Substitutions in a nanobody against a bacterial glyoxalase

The target was a bacterial glyoxalase: MTLRPFHLAFPVRDLSEARAFYGDLLGCSEGRSSAEWVDFEFFGHQLVAHLGGNAGDRASNEVDGHDVPVPHFGVLLEMGDWQKLADRLIAAGTDFAMEPTIRFKGQPGEQATMFFRDPSGNALEFKAFADDAMIFAR

The starting nanobody, numbered sequentially rather than by an antibody scheme, was: EVQLVESGGGLVQPGGSLTLSCAASGFTVSDYNMAWYRQAPGKKRELVAAILRNGKTYYMDSVKGRFTISRDNAKNSVYLQMNSLRAEDTAVYYCARDGLANRSDNSWGQGTLVTVSS

A model of the two together, with the target as the first chain:
Amino acid sequence: MTLRPFHLAFPVRDLSEARAFYGDLLGCSEGRSSAEWVDFEFFGHQLVAHLGGNAGDRASNEVDGHDVPVPHFGVLLEMGDWQKLADRLIAAGTDFAMEPTIRFKGQPGEQATMFFRDPSGNALEFKAFADDAMIFAR
Amino acid sequence: EVQLVESGGGLVQPGGSLTLSCAASGFTVSDYNMAWYRQAPGKKRELVAAILRNGKTYYMDSVKGRFTISRDNAKNSVYLQMNSLRAEDTAVYYCARDGLANRSDNSWGQGTLVTVSS
């Protein structure tokens, strides 16, 4: 059974800027739109950018020696897709909150992760596991 | 049918230049993000340069200042100008339509070999 798409709405300070980031840089197709919001096909999920200012200051937690912003959103990708995205973001000069890195290398639960912000300050995280059976492991 | 056909590879001396070409058919290059990737023997395929739908370009640090990606919409083609070539640039170079967030957009060419050797 195929998982149903997740839906998330988030604030942006400017729709053209959001289109450049989500549409052009990340490659999301657009769905419906208005003067005040735009739908993005975001790795198979529906994300809606609403014109409403910056994300504002956010809490963070320390994870693996880094301050991790909360809230954040993103997708668990296959490792190859994660690497392609990481390469694109590095080439674009992205200011990472956590640079692309591999955790637990060579162990069960080996995972890639990265954190960065969109132009409005929304925090994104993309992860990939070497073995998807480990996504929900205890 | 989406096709990407690379050409322009060959043998070149260090410090030399080459221009790679990618002829696209079945879609309009300016409607998509396009990229060049390369793969050296025994290594992972890596991004070299990208040109987005809006015309903005990005480069990996290893090639920045030496390589230039461009497109010619009238010819439906993408180019990679490679200058000041080094031995570490030896690889098979692939043109790609790179969907990232939209996997159905992904397409690859067959590759063209660039060898940088004395």

All structures and effects of sequence changes described here were computed, not measured.

The first design changed arginine 53 to phenylalanine in the binder's CDR2 loop. The arginine had formed a salt bridge with target Asp24 and a hydrogen bond to the backbone of target Gly23. Given this substitution, the binder was predicted to bind worse. It docked differently, with Phe53 against target Leu26, Gly27 and Arg88, so the ring may have favored a less suitable arrangement. The starting sequence remained the current lead.

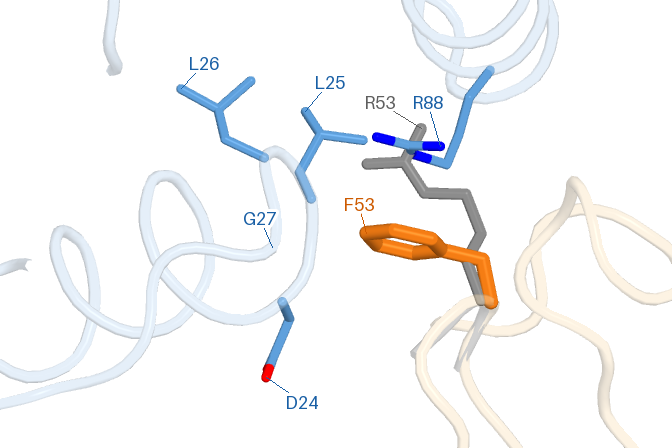
Arginine 53 to phenylalanine near target Asp24, Leu26, Gly27 and Arg88, with the old binder laid onto the new pose, the old side chain gray, the new one orange and target residues blue. The close-ups each come from a single predicted structure, whose polar contacts are dashed; the discussion ignores those that don't recur across predictions.

The next design changed asparagine 33 to glutamine in CDR1 and tyrosine 58 to phenylalanine in CDR2. Asn33 had hydrogen-bonded to the backbone of target Asp24, while Tyr58 lay against target Leu25, Ala91 and Ala92. With both introduced, the modelled complex was tighter, and this became the current lead. Phe58 kept the same neighbors, while Gln33 added hydrogen bonds to the target's Leu25 backbone and Arg88. Elsewhere, binder Arg103 gained a salt bridge to target Glu78, and binder Asn106 a hydrogen bond to target Lys84. Glutamine's longer reach plausibly helped, although neither substitution was tested alone.

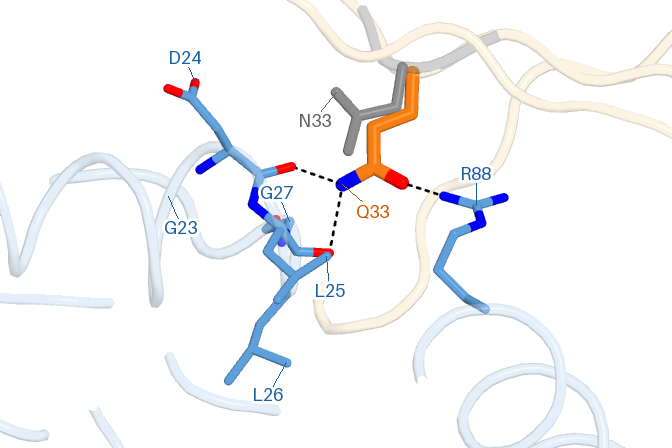
Asparagine 33 to glutamine, with target Asp24, Leu25 and Arg88.

Alanine 101 to glycine followed, in CDR3. The alanine had nestled against target Gly27, Cys28 and Phe43, making backbone-to-backbone hydrogen bonds with target Leu26 and Phe43. Predicted affinity worsened. Glycine preserved the hydrogen bonds but lost the packing, which suggested that the methyl group filled useful space. Added loop flexibility may also have cost something.

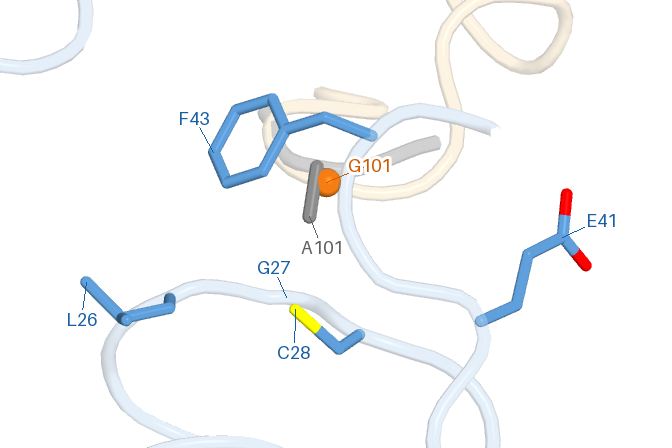
Alanine 101 to glycine, with target Leu26, Gly27, Cys28 and Phe43.

Phenylalanine 58 to tyrosine was then paired with glycine 99 to valine in CDR3. Phe58 had contacted target Leu25, Ala91 and Ala92, whereas Gly99 only grazed target Leu26 and Gly27. The pair was expected to bind more loosely than the current lead. Tyr58 kept the ring's contacts and Val99 met target Gly27, but binder Leu100 shifted from target Leu26 to Leu85, and binder Asn106 lost its bond to target Lys84. Valine may have disturbed the loop, though the restored hydroxyl could also have contributed.

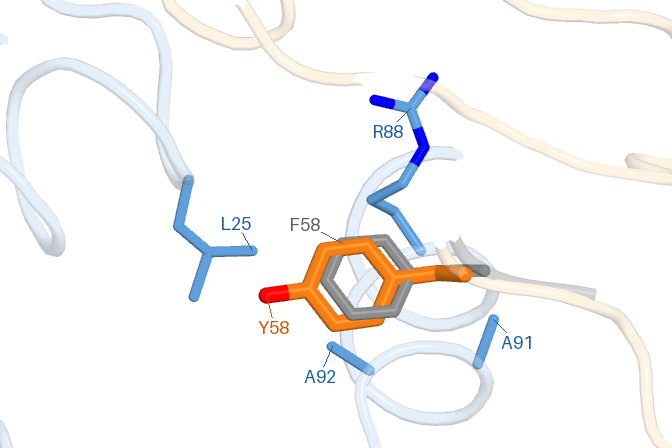
Phenylalanine 58 to tyrosine, with target Leu25, Arg88, Ala91 and Ala92.

Another design combined leucine 52 to valine with arginine 53 to tyrosine in CDR2. Leu52 had rested on target Asp24 and Leu25, and Arg53 had bonded to target Gly23 and Asp24. With these substitutions, the binder was predicted to bind far worse. It could not be placed reliably, so no contacts explained the loss.

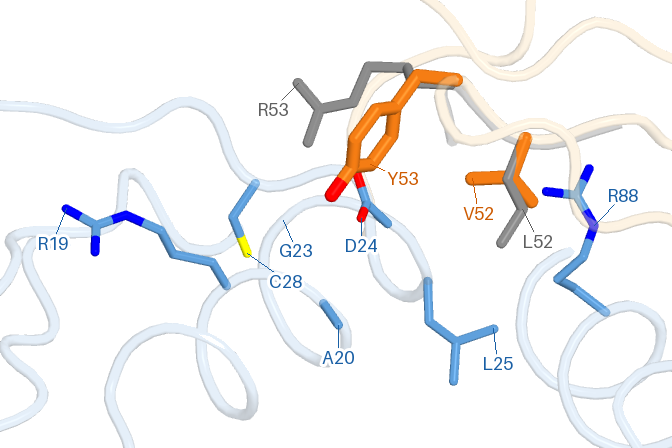
Leucine 52 to valine and arginine 53 to tyrosine, laid onto the earlier design's pose, with target Gly23, Asp24 and Leu25.

Phenylalanine 58 to leucine replaced the ring lying against target Leu25, Ala91 and Ala92. When it was introduced, the computed complex was tighter, and the substitution was carried forward. Leu58 kept both target alanines and exchanged target Leu25 for Arg88. A smaller, branched hydrophobic side chain apparently fitted this helical surface better than a flat ring.

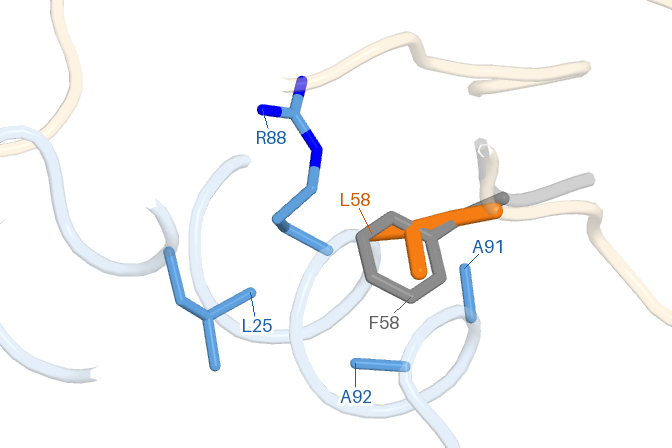
Phenylalanine 58 to leucine, with target Leu25, Arg88, Ala91 and Ala92.

Next came leucine 52 to glycine with leucine 100 to valine. Leu52 had touched target Leu25, while Leu100, in CDR3, lay among target Leu26, Lys84 and Arg88. Predicted affinity worsened sharply, and no dependable binding orientation emerged. Shortening both side chains probably removed useful nonpolar surface, but their separate effects were unknown.

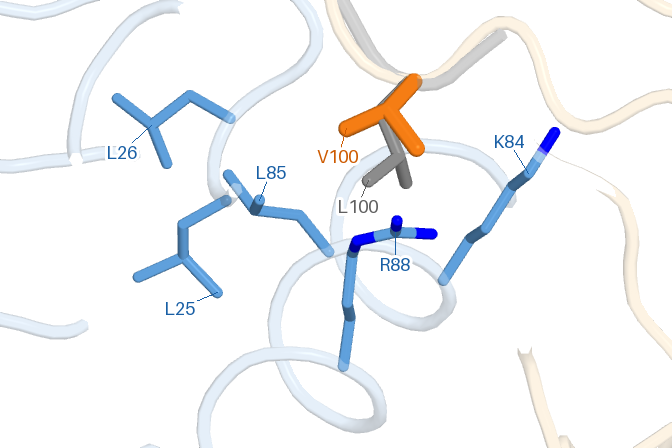
Leucine 100 to valine, with target Leu26, Lys84 and Arg88.

Alanine 101 to methionine was tried with arginine 103 to asparagine, both in CDR3. Ala101 had sat against target Gly27, Cys28 and Phe43, and Arg103 had formed a salt bridge with target Asp81. This design was predicted to be looser than the current lead. Met101 retained those neighbors but lost the backbone hydrogen bonds to target Leu26 and Phe43, while Asn103 scarcely reached target Asp81. Methionine's bulk may have held the backbones apart, although either substitution could have mattered.

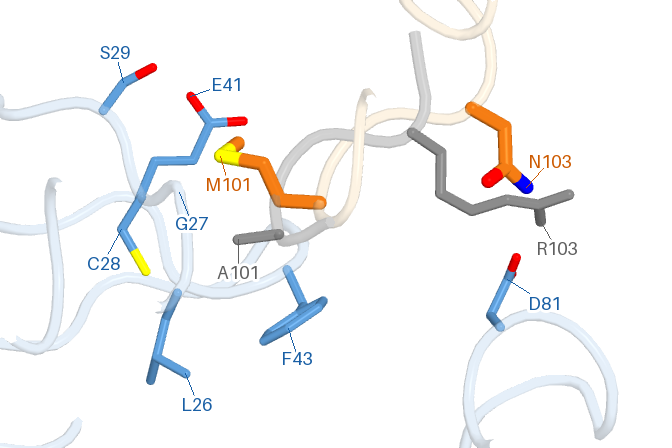
Alanine 101 to methionine and arginine 103 to asparagine, with target Leu26, Gly27, Cys28, Phe43 and Asp81.

Arginine 53 to lysine was combined with aspartate 98 to serine in CDR3. Arg53 had engaged target Gly23 and Asp24, and Asp98 had formed salt bridges with target Lys84 and Arg88. Given both, the binder was expected to bind far worse, and its position became uncertain. Losing the negative charge facing those basic residues was a plausible cause, which this pair alone could not establish.

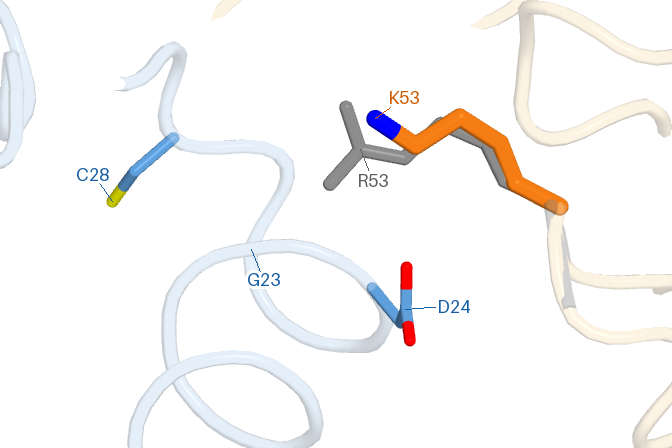
Arginine 53 to lysine, laid onto the earlier design's pose, with target Gly23, Asp24 and Cys28.

The following design made leucine 52 to isoleucine and arginine 103 to asparagine substitutions, where the old residues had contacted target Leu25 and Asp81, respectively. The modelled complex was about as tight as before, and the current lead was kept. Ile52 leaned on target Asp24, Asn103 hardly touched target Asp81, and binder Arg53 gained a hydrogen bond to the target's Cys28 backbone. Unless the effects cancelled, isoleucine was an adequate replacement and the Arg103 salt bridge was dispensable. That pointed toward Met101 as the earlier problem.

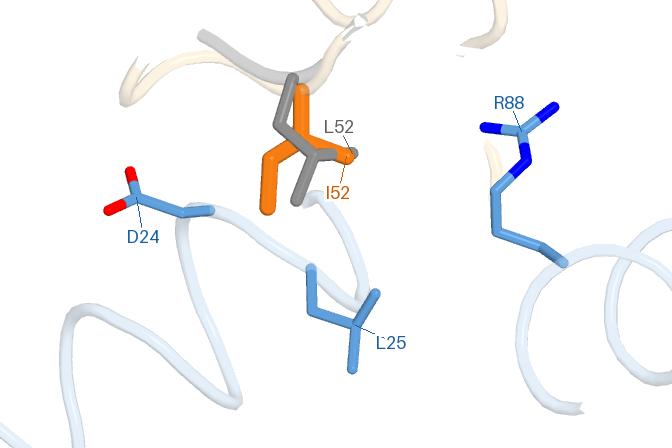
Leucine 52 to isoleucine, with target Asp24, Leu25 and Arg88.

Alanine 101 to histidine again altered the residue tucked against target Gly27, Cys28 and Phe43. Computed affinity worsened. Like methionine, histidine kept these neighbors but lost the backbone hydrogen bonds to target Leu26 and Phe43. Alanine seemed large enough to pack, yet small enough to let the backbones meet.

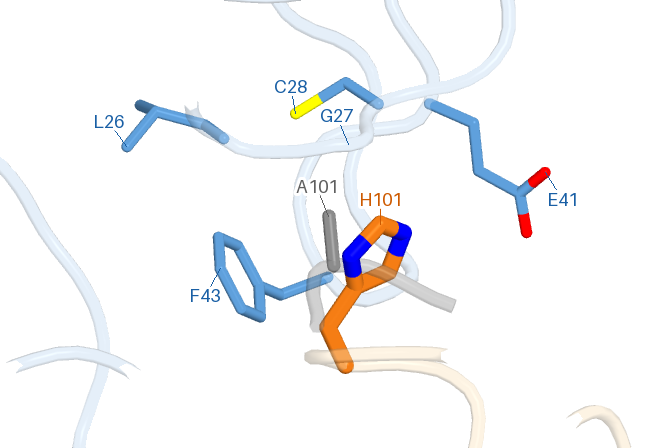
Alanine 101 to histidine, with target Leu26, Gly27, Cys28 and Phe43.

Arginine 53 to lysine was then made alone, replacing the side chain bonded to target Gly23 and Asp24. Predicted binding was essentially indistinguishable from that of the current lead, which was retained. Lys53 only brushed the target, so arginine's bonds apparently contributed little. This implicated the loss of binder Asp98 in the earlier large drop.

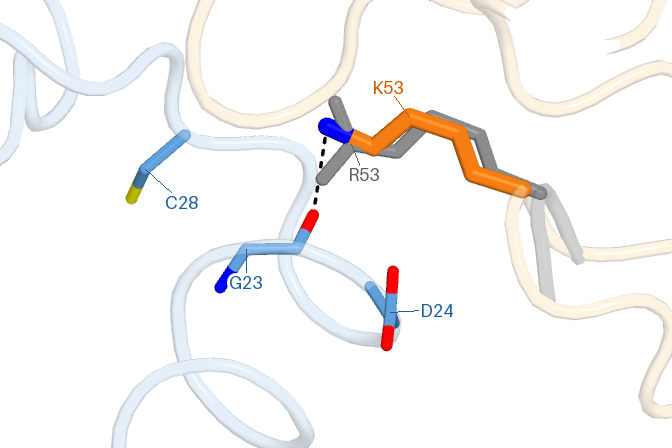
Arginine 53 to lysine, with target Gly23, Asp24 and Cys28.

Leucine 52 to aspartate came with arginine 53 to asparagine. The leucine had contacted target Leu25, and the arginine target Gly23 and Asp24. So altered, the binder was predicted to bind far worse, with no trustworthy docking to inspect. Replacing a hydrophobic residue with an acid near target Asp24, while removing a neighboring positive charge, could have caused repulsion as well as lost packing.

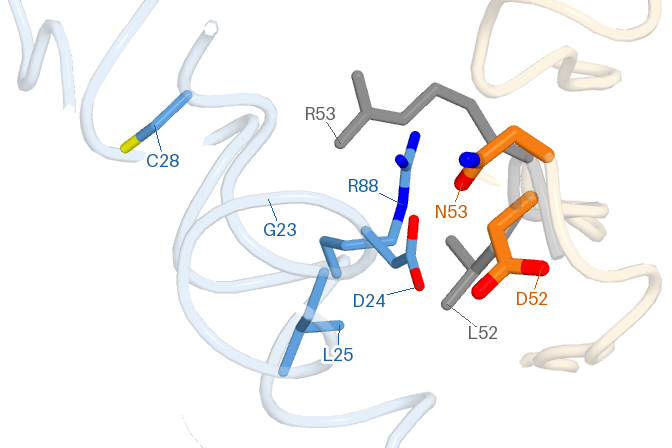
Leucine 52 to aspartate and arginine 53 to asparagine, laid onto the earlier design's pose, with target Gly23, Asp24 and Leu25.

Leucine 58 to tyrosine was paired with asparagine 106 to aspartate in CDR3. Leu58 had covered target Arg88, Ala91 and Ala92, and Asn106 had hydrogen-bonded to target Lys84. With both introduced, the predicted complex was weaker. Tyr58 traded target Arg88 for Leu25, while Asp106 formed a salt bridge with target Lys84 but lay close to target Asp81. The returning ring, repulsion between the acids, or both may have outweighed the new bridge.

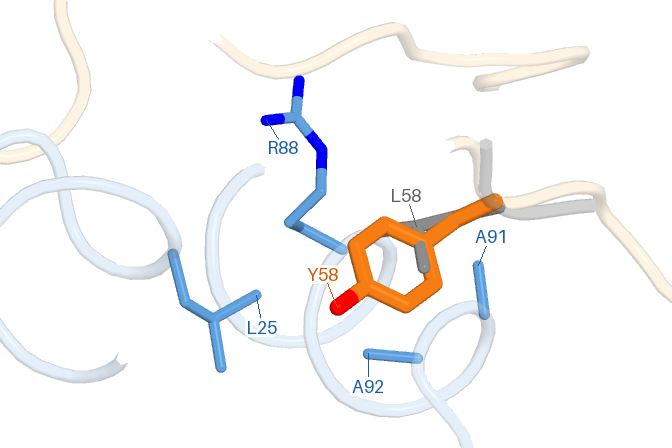
Leucine 58 to tyrosine, with target Leu25, Arg88, Ala91 and Ala92.

Asparagine 54 to serine in CDR2 was combined with arginine 103 to leucine. Asn54 had hydrogen-bonded to target Asp24, and Arg103 had paired with target Asp81. The design was predicted to be tighter than the current lead and replaced it. Ser54 bonded to target Asp24 through both backbone and side chain, and binder Arg53 exchanged its salt bridge to that residue for a backbone hydrogen bond. Leu103 settled against target Phe43 and Asp81. Better hydrogen bonding, new hydrophobic contact, or both could have explained the gain.

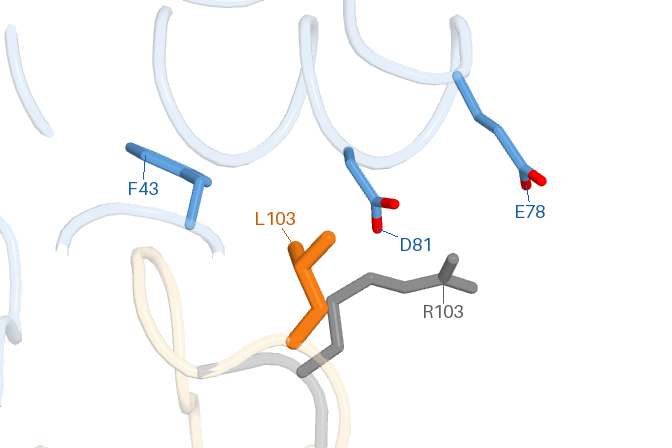
Arginine 103 to leucine, with target Phe43, Glu78 and Asp81.

That design was the best overall and was predicted to bind far better than the start, with a confidently modelled interface. It carried Gln33, Ser54, Leu58 and Leu103: EVQLVESGGGLVQPGGSLTLSCAASGFTVSDYQMAWYRQAPGKKRELVAAILRSGKTLYMDSVKGRFTISRDNAKNSVYLQMNSLRAEDTAVYYCARDGLANLSDNSWGQGTLVTVSS

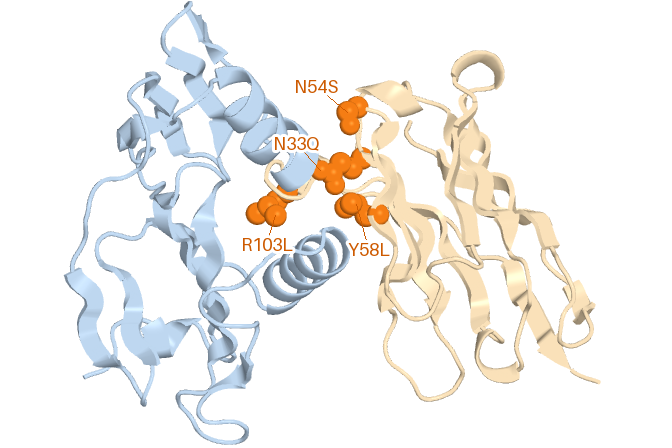
The whole final complex, with the target pale blue, the binder pale orange and side chains that differ from the start as orange spheres.

The predictions favored a binder that met target Lys84 and Arg88 with an acid at position 98 and a leucine at 100, and that kept alanine at 101 for backbone pairing with target Leu26 and Phe43. Around target Asp24 and Leu25, they favored leucine or isoleucine at binder position 52, supported by hydrogen bonds from Gln33 and Ser54. Leucine suited binder position 58, against the target helix bearing Ala91 and Ala92, and position 103, beside target Phe43. The preferences at 33, 52, 54, 100 and 103 rested on paired substitutions, and salt bridges from 53 and 103 appeared optional. The predictions disfavored glycine or bulky residues at 101, aromatic rings at 53 and 58, and designs that shortened the side chain at 52 or removed the charge at 98.